# Shaping a minibinder against gas vesicle protein C

The target is gas vesicle protein C from Nostoc sp., a protein that reinforces the shell of gas vesicles. The sequence used here may cover just one domain.

Target sequence: MTALMVRIRQEHRSIAEEVTQLFRETHEFLSATTAHRQEQAKQQAQQLHQFHQNLEQTTHEFLTETTTQRVAQAEAQANFLHKFHQNLEQTTQEFLAETAKNRTEQAKAQSQYLQQFRKDLFASIFGTF

The site is a helical stretch near the target's N-terminus, where hydrophobic side chains lie among charged and polar ones. An 83-residue helical minibinder rests along it.

Starting binder: SLMEQLRDIIILIASHLTMIFSAMIADPDPEVRAELWKFLRRLKKATARYKTLGSIVRKAIKSFKKDPKQTVKDVQELIRELQ

Co-folded model of the target and the binder:
């Protein structure tokens, strides 16, 4: 009876020790798994941060380049319109100056013609005398 | 006493089952689940030589396969009743 009780007590101790060691191993495994996932989450957060920074920079560069291109196109269009208006104004002024010059020459020629005609008529009427 | 020894061993086994089952429910990774099943098989083997302890483990595993969340609740309640 006493020897049986000692044997049972020893067997209980043996299984308790075995289960305790197994529990510790399971706990260590779960702890290692948790630590690994925390490190992965940290690395993923860093990669996402870098991605967001790269996206922000790329977007900013694209918008700046597009704005610069639009400004350059607007300036080129304004320059073209300015030169076109200057050319039209100059051509119109040259045409009006040429027309005015032709009128003055025609008026001068007509005046000279009429003056000579009056001279000739007067000489014809009062010559010899 | 022997009764107190046995109670403490049952509490330890139930605590171990709770830890494994809860981790299996929370973790979808098949590789982690496979490792946890290995620990569960080791626990089953370690307790098999004692009819009462082995029965607790076998019944808990069977129950877990049918209703995982309820099994965790039941094992936790067993721990509370023994304390």
């Amino acid at each position: 009876m006493t020897a049986l009780m000692v044997r049972i007590r020893q067997e209980h101790r043996s299984i308790a020790e075995e289960v305790t060691q197994l529990f510790r191993e399971t706990h260590e495994f779960l702890s290692a798994t948790t630590a690994h996932r925390q490190e992965q989450a940290k690395q993923q957060a860093q990669q996402l941060h870098q991605f967001h920074q790269n996206l922000e920079q790329t977007t900013h560069e694209f918008l700046t380049e597009t704005t610069t291109q639009r400004v350059a196109q607007a300036e080129a269009q304004a320059n073209f319109l300015h030169k076109f208006h200057q050319n039209l104004e100059q051509t119109t002024q040259e045409f009006l100056a040429e027309t005015a010059k032709n009128r003055t020459e025609q008026a001068k020629a007509q005046s000279q013609y009429l003056q000579q005609f009056r001279k000739d008529l007067f000489a014809s009427i009062f010559g010899t005398f | 006493s022997l009764m107190e020894q046995l109670r403490d061993i049952i509490i330890l086994i139930a605590s171990h089952l709770t830890m494994i089952f809860s981790a299996m429910i929370a973790d979808p990774d098949p590789e982690v689940r496979a490792e946890l099943w290995k620990f569960l098989r080791r626990l089953k083997k370690a307790t098999a030589r004692y009819k009462t302890l082995g029965s607790i483990v076998r019944k808990a595993i069977k129950s877990f396969k049918k209703d995982p969340k309820q099994t965790v609740k039941d094992v936790q309640e067993l721990i509370r009743e023994l304390q």

All structures and outcomes here come from computational prediction, and none has been checked by experiment. Each mutant of the binder is compared with the reference, the best design so far, which at first is the starting binder.

## 1. Gln5→Thr

Problem: Gln5, in the binder's first helix, rests against target His12 and hydrogen-bonds to it. What does a shorter threonine do?

Solution: The prediction hardly moves, and the reference stays. Thr5 touches target His12 without the hydrogen bond, suggesting that this bond adds little.

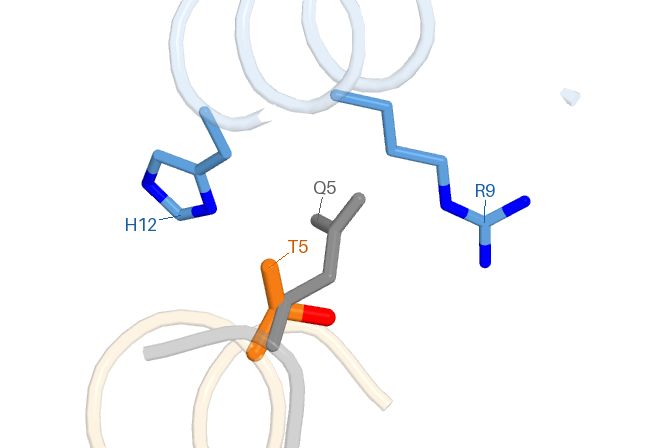
Gln5→Thr, with the old side chain in gray, the new one in orange, and target Arg9 and His12 in blue. These views use one predicted model apiece and draw its polar contacts as dashes; the description keeps to bonds found in a majority of the models.

## 2. Gln5→Glu and Phe39→Arg

Problem: Gln5 bonds to target His12, while Phe39, in the second helix, lies against target Leu22, Glu25, Thr26 and Phe29. How does adding charges at both positions fare?

Solution: The mutant comes out ahead in the prediction and becomes the reference. Glu5 keeps the bond and adds a salt bridge to target Arg9. Arg39 touches target Thr26 and Phe29 and hydrogen-bonds to the backbone of Glu25. Charge pairing may contribute, but neither mutation can be credited alone.

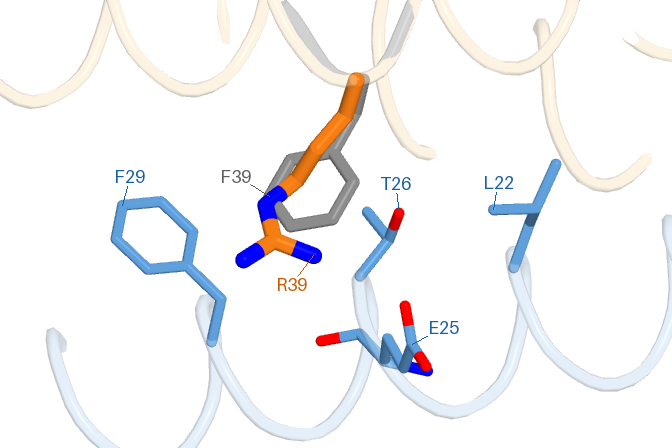
Phe39→Arg beside target Leu22, Glu25, Thr26 and Phe29.

## 3. Leu6→Ala

Problem: Leu6, in the first helix, only grazes target His12. Does trimming it matter?

Solution: By the model, binding is about as likely as before, so the reference stands. Ala6 also grazes that histidine, and leucine's extra bulk seems dispensable.

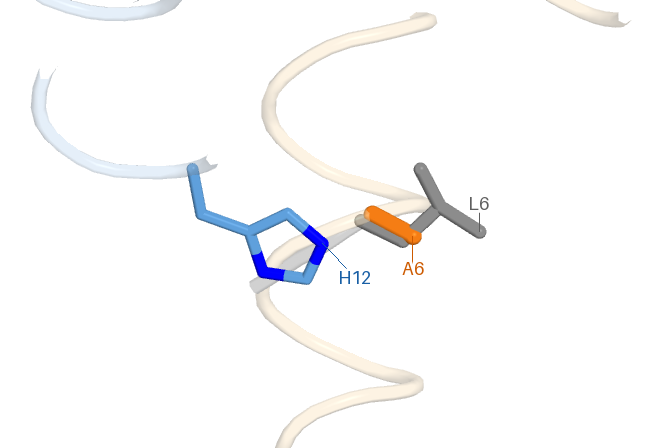
Leu6→Ala near target His12.

## 4. Lys38→Phe and Arg39→Lys

Problem: In the second helix, Lys38 has no lasting target contact, while Arg39 meets target Thr26, Phe29 and the backbone of Glu25. What follows from replacing both?

Solution: The prediction is level, and neither mutation is kept. Phe38 finds no steady partner. Lys39 loses the backbone bond but still lies against target Thr26 and Phe29, which may be enough.

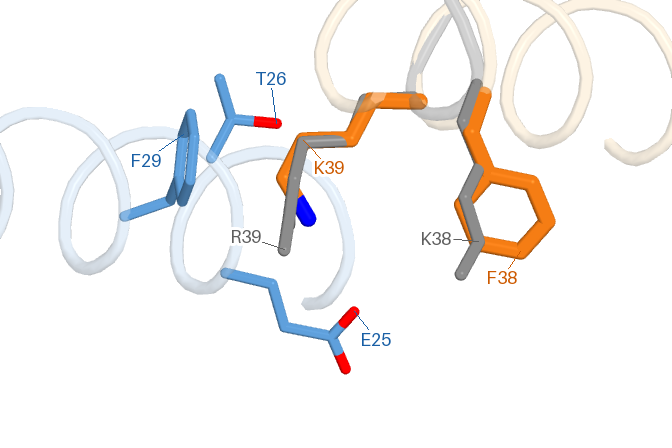
Arg39→Lys and Lys38→Phe with target Glu25, Thr26 and Phe29.

## 5. Leu53→Phe

Problem: Leu53, in the third helix, leans on target Ile15. How does an aromatic ring fare there?

Solution: This mutation is expected to hurt, and the reference stays. Phe53 reaches target His12 as well as Ile15, but binder Leu2 loses target Met5, Ile8 and His12. In these surroundings, fitting the ring may displace the start of the first helix.

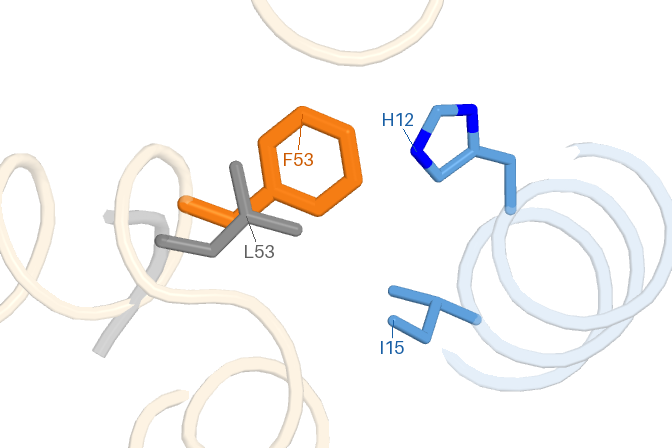
Leu53→Phe beside target His12 and Ile15.

## 6. His16→Trp

Problem: His16, in the first helix, sits among target Leu22, Phe23 and Thr26, hydrogen-bonding to the last. What does a larger ring change?

Solution: Little effect is expected, and His16 stays. Trp16 touches target Leu22 and Phe23 and bonds to Thr26 and the Leu22 backbone. Binder Leu12 and Ile13 lose target Thr20 and Val19, respectively, perhaps cancelling any gain.

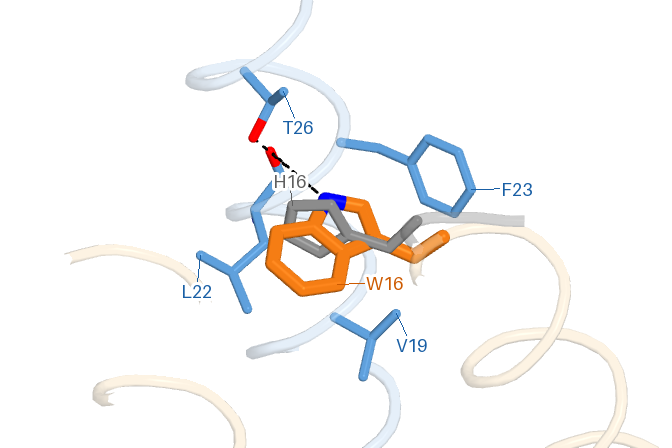
His16→Trp among target Val19, Leu22, Phe23 and Thr26.

## 7. Leu6→Ala and Lys38→Arg

Problem: Leu6 brushes target His12, and Lys38 has no stable partner on the target. What happens when they change together?

Solution: The pair comes out behind in the prediction and is dropped. Both positions remain peripheral, yet binder Leu12 shifts from target Val19 and Thr20 to Ala16, and binder Arg49 loses its salt bridge to target Glu18. Those losses may matter, though the mutated residues' contacts do not explain them.

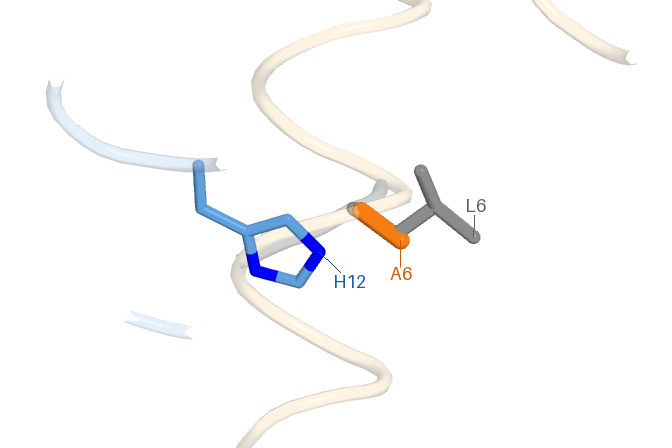
Leu6→Ala next to target His12.

## 8. Leu12→Ile, His16→Ala and Met19→Leu

Problem: Along the first helix, Leu12 covers target Val19 and Thr20, His16 meets target Leu22, Phe23 and Thr26, and Met19 spans target Phe23, Thr26, His27 and Leu30. How does reshaping this face turn out?

Solution: The model sees a tie, leaving the reference in place. Ile12 retains target Val19, Ala16 touches only target Phe23, and Leu19 keeps methionine's partners. Binder Ser15 now meets target Phe23, and binder Arg39 and Leu43 reach target Leu22, possibly compensating for the missing ring.

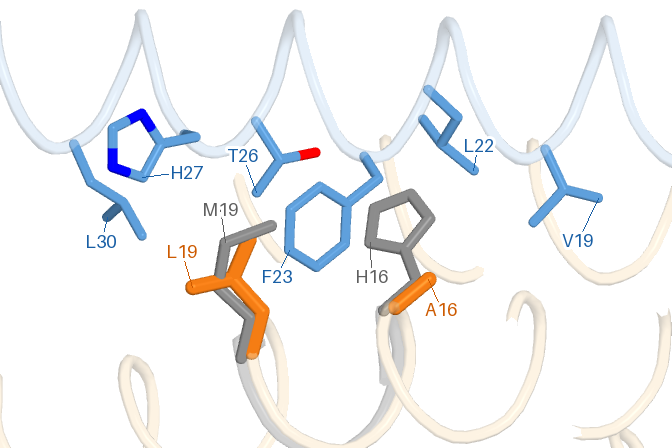
Met19→Leu and His16→Ala with target Val19, Leu22, Phe23, Thr26, His27 and Leu30.

## 9. Leu2→Ile and Met19→Gln

Problem: Leu2, at the start of the first helix, touches target Met5, Ile8, Arg9 and His12. Met19 lies on target Phe23, Thr26, His27 and Leu30. What do an isomer and a polar amide do in their places?

Solution: They make no clear predicted difference and are not kept. Ile2 loses only target His12. Gln19 gives up target His27 and Leu30 but bonds to the backbone of Phe23, which may offset the lost packing.

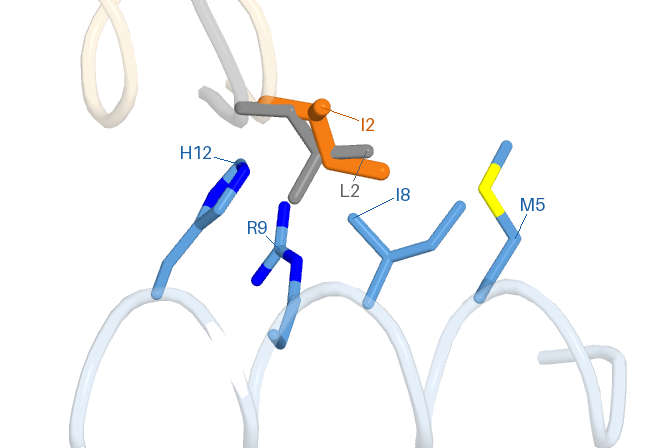
Leu2→Ile beside target Met5, Ile8, Arg9 and His12.

## 10. Glu5→Asp, Asp27→Ala and Tyr50→Met

Problem: Glu5 engages target Arg9 and His12. In the binder's loops, Asp27 forms a salt bridge with target Arg37, and Tyr50 rests on target Glu11 and Ile15. What is the combined effect of replacing them?

Solution: The mutant is less likely to bind, by the model, and is set aside. Asp5 still pairs with target Arg9 but loses the hydrogen bond to His12. Ala27 cannot form a salt bridge, and Met50 touches target His12 and Ile15. The lost polar links are plausible causes, though their effects cannot be separated.

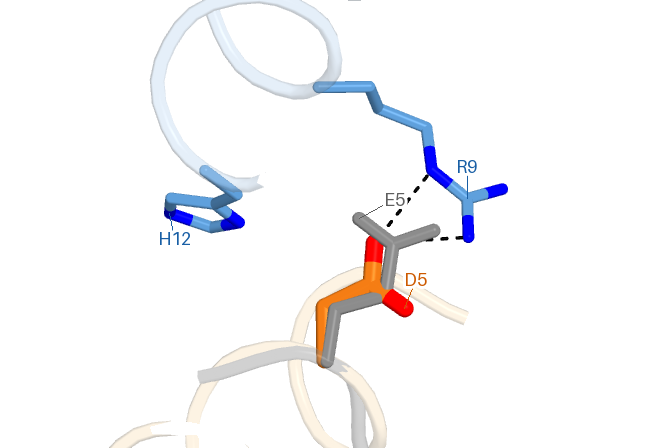
Glu5→Asp with target Arg9 and His12.

## 11. Leu6→Ala, Tyr50→Asn and Leu53→Phe

Problem: Leu6 skims target His12, Tyr50 contacts target Glu11 and Ile15, and Leu53 shares that isoleucine. How do these mutations behave together?

Solution: The combination is expected to help and becomes the reference. Asn50 hydrogen-bonds to target Glu11, Phe53 covers target His12 and Ile15, and Ala6 remains marginal. Unlike in mutant 5, binder Leu2 holds on to target Met5 and Ile8. Smaller neighbours may give the ring room, although the new hydrogen bond could also contribute.

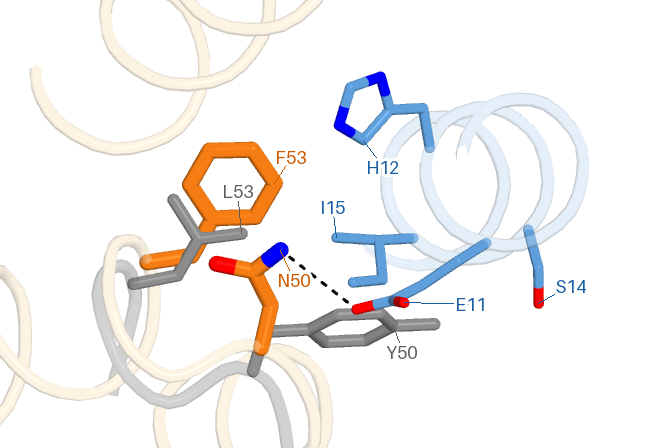
Tyr50→Asn and Leu53→Phe beside target Glu11, His12, Ser14 and Ile15.

## 12. Glu5→Gln, His16→Leu and Arg39→Phe

Problem: Glu5 pairs with target Arg9 and bonds to His12, His16 bonds to target Thr26, and Arg39 to the backbone of target Glu25. What if all three become less polar?

Solution: The result is a predicted draw, and the reference holds. Gln5 bonds to target His12, Leu16 preserves histidine's packing, and Phe39 touches target Glu25, Thr26, Phe29 and Leu121. The modelled pose shifts, with binder Glu35 pairing with target Arg118, so new contacts may mask the losses.

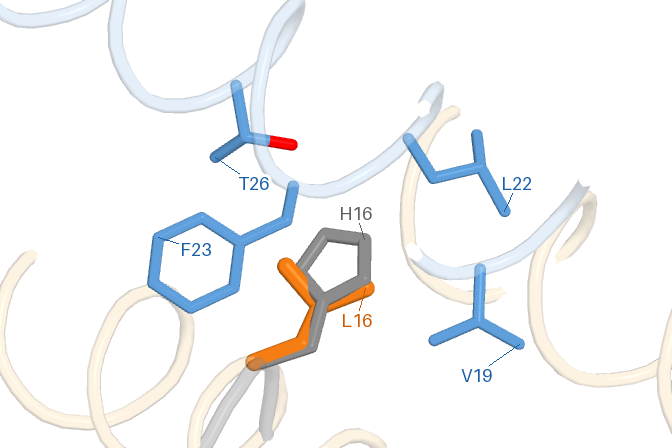
His16→Leu with target Val19, Leu22, Phe23 and Thr26, the old binder overlaid on the new pose.

## 13. Lys38→Arg

Problem: Lys38 makes no persistent contact with the target. What does arginine do here by itself?

Solution: It is expected neither to help nor to hurt, and Lys38 stays. Arg38 keeps the charge and likewise lacks a partner, consistent with a position outside the interface.

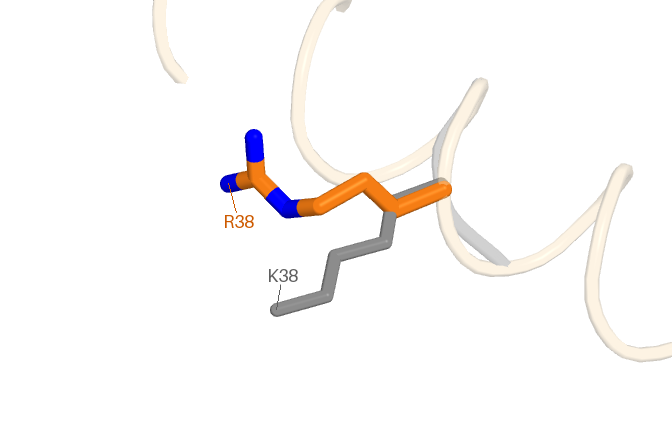
Lys38→Arg, with no target residue close enough to draw.

## 14. Lys65→Pro

Problem: Lys65, in the third helix, has no steady contact with the target. How does proline, which restricts the backbone, fare there?

Solution: The mutant comes out slightly ahead in the prediction and is the new reference. Pro65 has no steady partner either, so contacts do not explain the gain. Proline usually disrupts helices, making this a result to generalize cautiously.

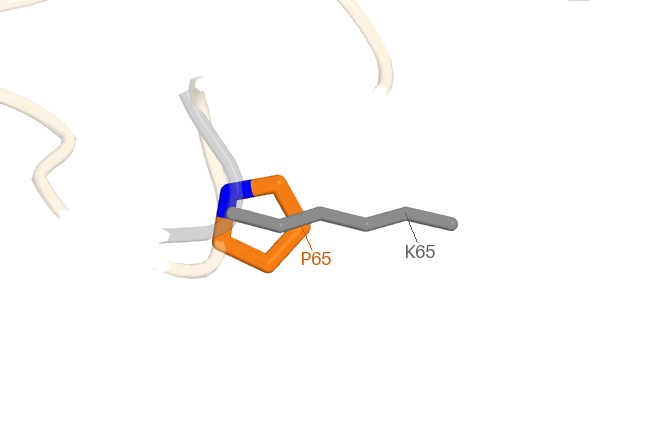
Lys65→Pro, with no target residue near enough to show.

## 15. Glu5→Gln and Arg49→Lys

Problem: Glu5 links to target Arg9 and His12, while the binder's loop residue Arg49 just brushes target Glu11, Ser14 and Ile15. Do these related side chains change things?

Solution: Predicted binding is much the same, and neither is adopted. Gln5 bonds to target His12 without the salt bridge, Lys49 settles on target Ile15, and binder Asn50 loses its bond to target Glu11. Neither lost link appears indispensable.

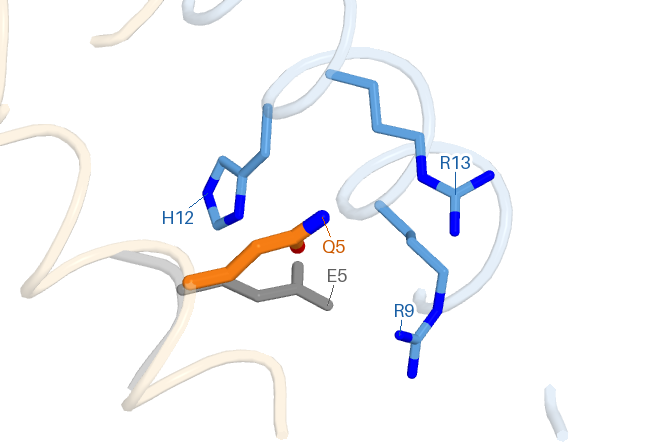
Glu5→Gln near target Arg9, His12 and Arg13.

## 16. Val32→Thr, Glu35→Gln and Arg39→Phe

Problem: These second-helix residues all touch target Phe29, and Arg39 also meets target Glu25 and Thr26. What comes of rebuilding the ring's surroundings?

Solution: The mutant runs even in the prediction, so the reference remains. All three replacements still touch target Phe29, Thr32 bonds to target Arg37, and Phe39 reaches target Leu22. Covering the ring may matter more than exactly which side chains do it.

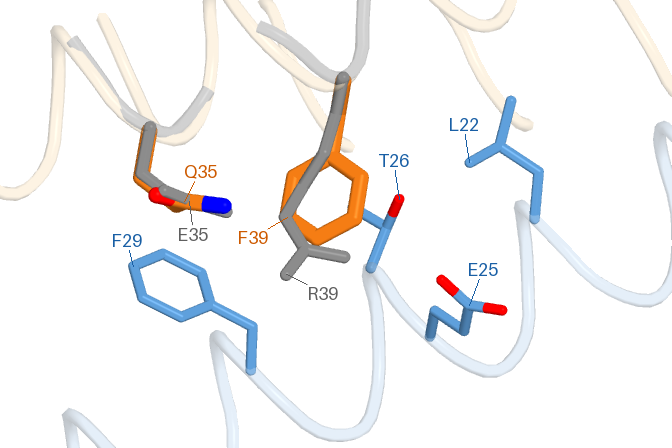
Arg39→Phe and Glu35→Gln with target Leu22, Glu25, Thr26 and Phe29.

## 17. Leu2→Ile, Glu5→Arg and Ala46→Lys

Problem: Leu2 rests on target Met5, Ile8 and Arg9, Glu5 engages target Arg9 and His12, and Ala46, in the second helix, touches target Glu18. How does this more positive mutant fare?

Solution: By the model it is slightly less likely to bind, and it is not kept. Ile2 retains leucine's partners, and Lys46 forms a salt bridge with target Glu18. Arg5 lies against target His12 and Arg13 without glutamate's polar links. Placing positive charge near the target's arginines may outweigh the new bridge.

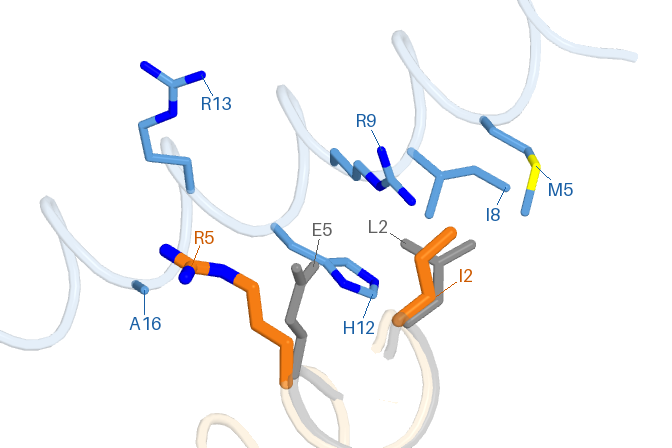
Leu2→Ile and Glu5→Arg with target Met5, Ile8, Arg9, His12, Arg13 and Ala16.

## 18. Leu12→Ile, Val32→Phe and Ala46→Tyr

Problem: Leu12 contacts target Val19 and Thr20, Val32 meets target Phe29, and Ala46 touches target Glu18. What do an isomer and two aromatic rings bring?

Solution: They are expected to hurt slightly, and the reference is unchanged. Phe32 adds target Leu30 and Thr33, and Tyr46 adds target Leu22, but Ile12 now faces target Ile125 and Phe129 in an altered pose. Since Ile12 keeps target Val19 in mutant 8, the bulky rings may be behind the rearrangement.

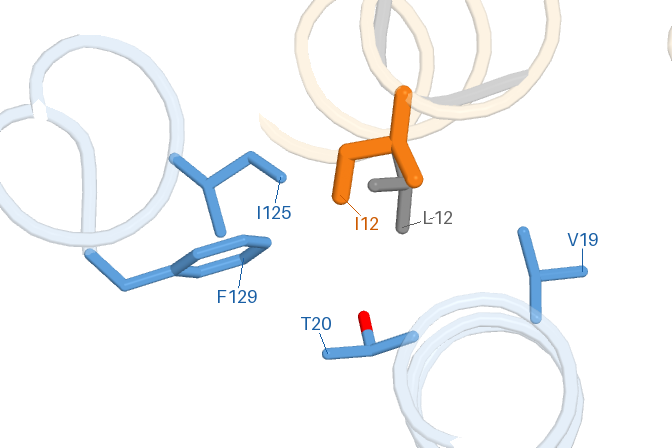
Leu12→Ile with target Val19, Thr20, Ile125 and Phe129, the old binder overlaid on the new pose.

## What this target wants from a binder

The best design is mutant 14, carrying Gln5→Glu, Leu6→Ala, Phe39→Arg, Tyr50→Asn, Leu53→Phe and Lys65→Pro. It comes out far ahead of the start in the prediction, and its interface is modelled with moderate confidence.

Final binder: SLMEEARDIIILIASHLTMIFSAMIADPDPEVRAELWKRLRRLKKATARNKTFGSIVRKAIKSFPKDPKQTVKDVQELIRELQ

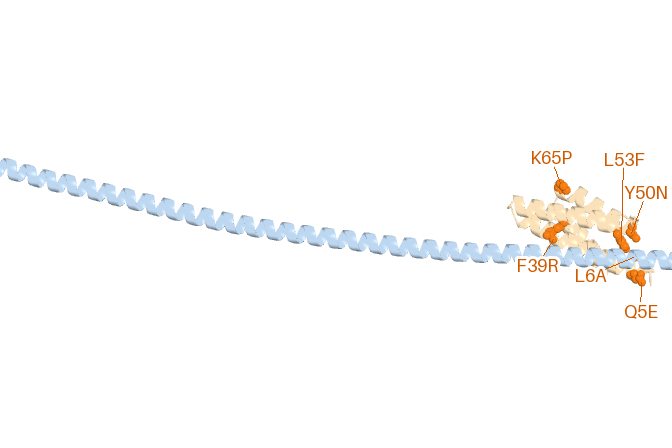
The final complex, with the target in pale blue, the binder in pale orange, and side chains that differ from the start as orange spheres.

The predictions favor a long, mostly hydrophobic face against the target helix. Binder Leu2 covers target Met5 and Ile8; binder Ile9 meets target His12 and Ala16; and binder Leu12, Ile13 and Leu43 surround target Val19. Binder positions 16 and 19 cover target Phe23 and Thr26 and accept varied side chains. Binder positions 32, 35, 36 and 39 enclose target Phe29, with arginine, lysine or phenylalanine all workable at 39.

Toward the ends, the favored design has complementary polar groups: binder Glu5 by target Arg9 and His12, binder Asp27 and Asp29 by target Arg37, and binder Asn50 by target Glu11. Glutamine is also tolerated at binder position 5. Binder Phe53, against target His12 and Ile15, is favored in the company of the smaller Ala6 and Asn50.

The predictions argue against adding that ring alone. More tentatively, because the mutations come in groups, they discourage arginine or aspartate at binder position 5, removing the acid at 27, and placing bulky aromatics at both 32 and 46.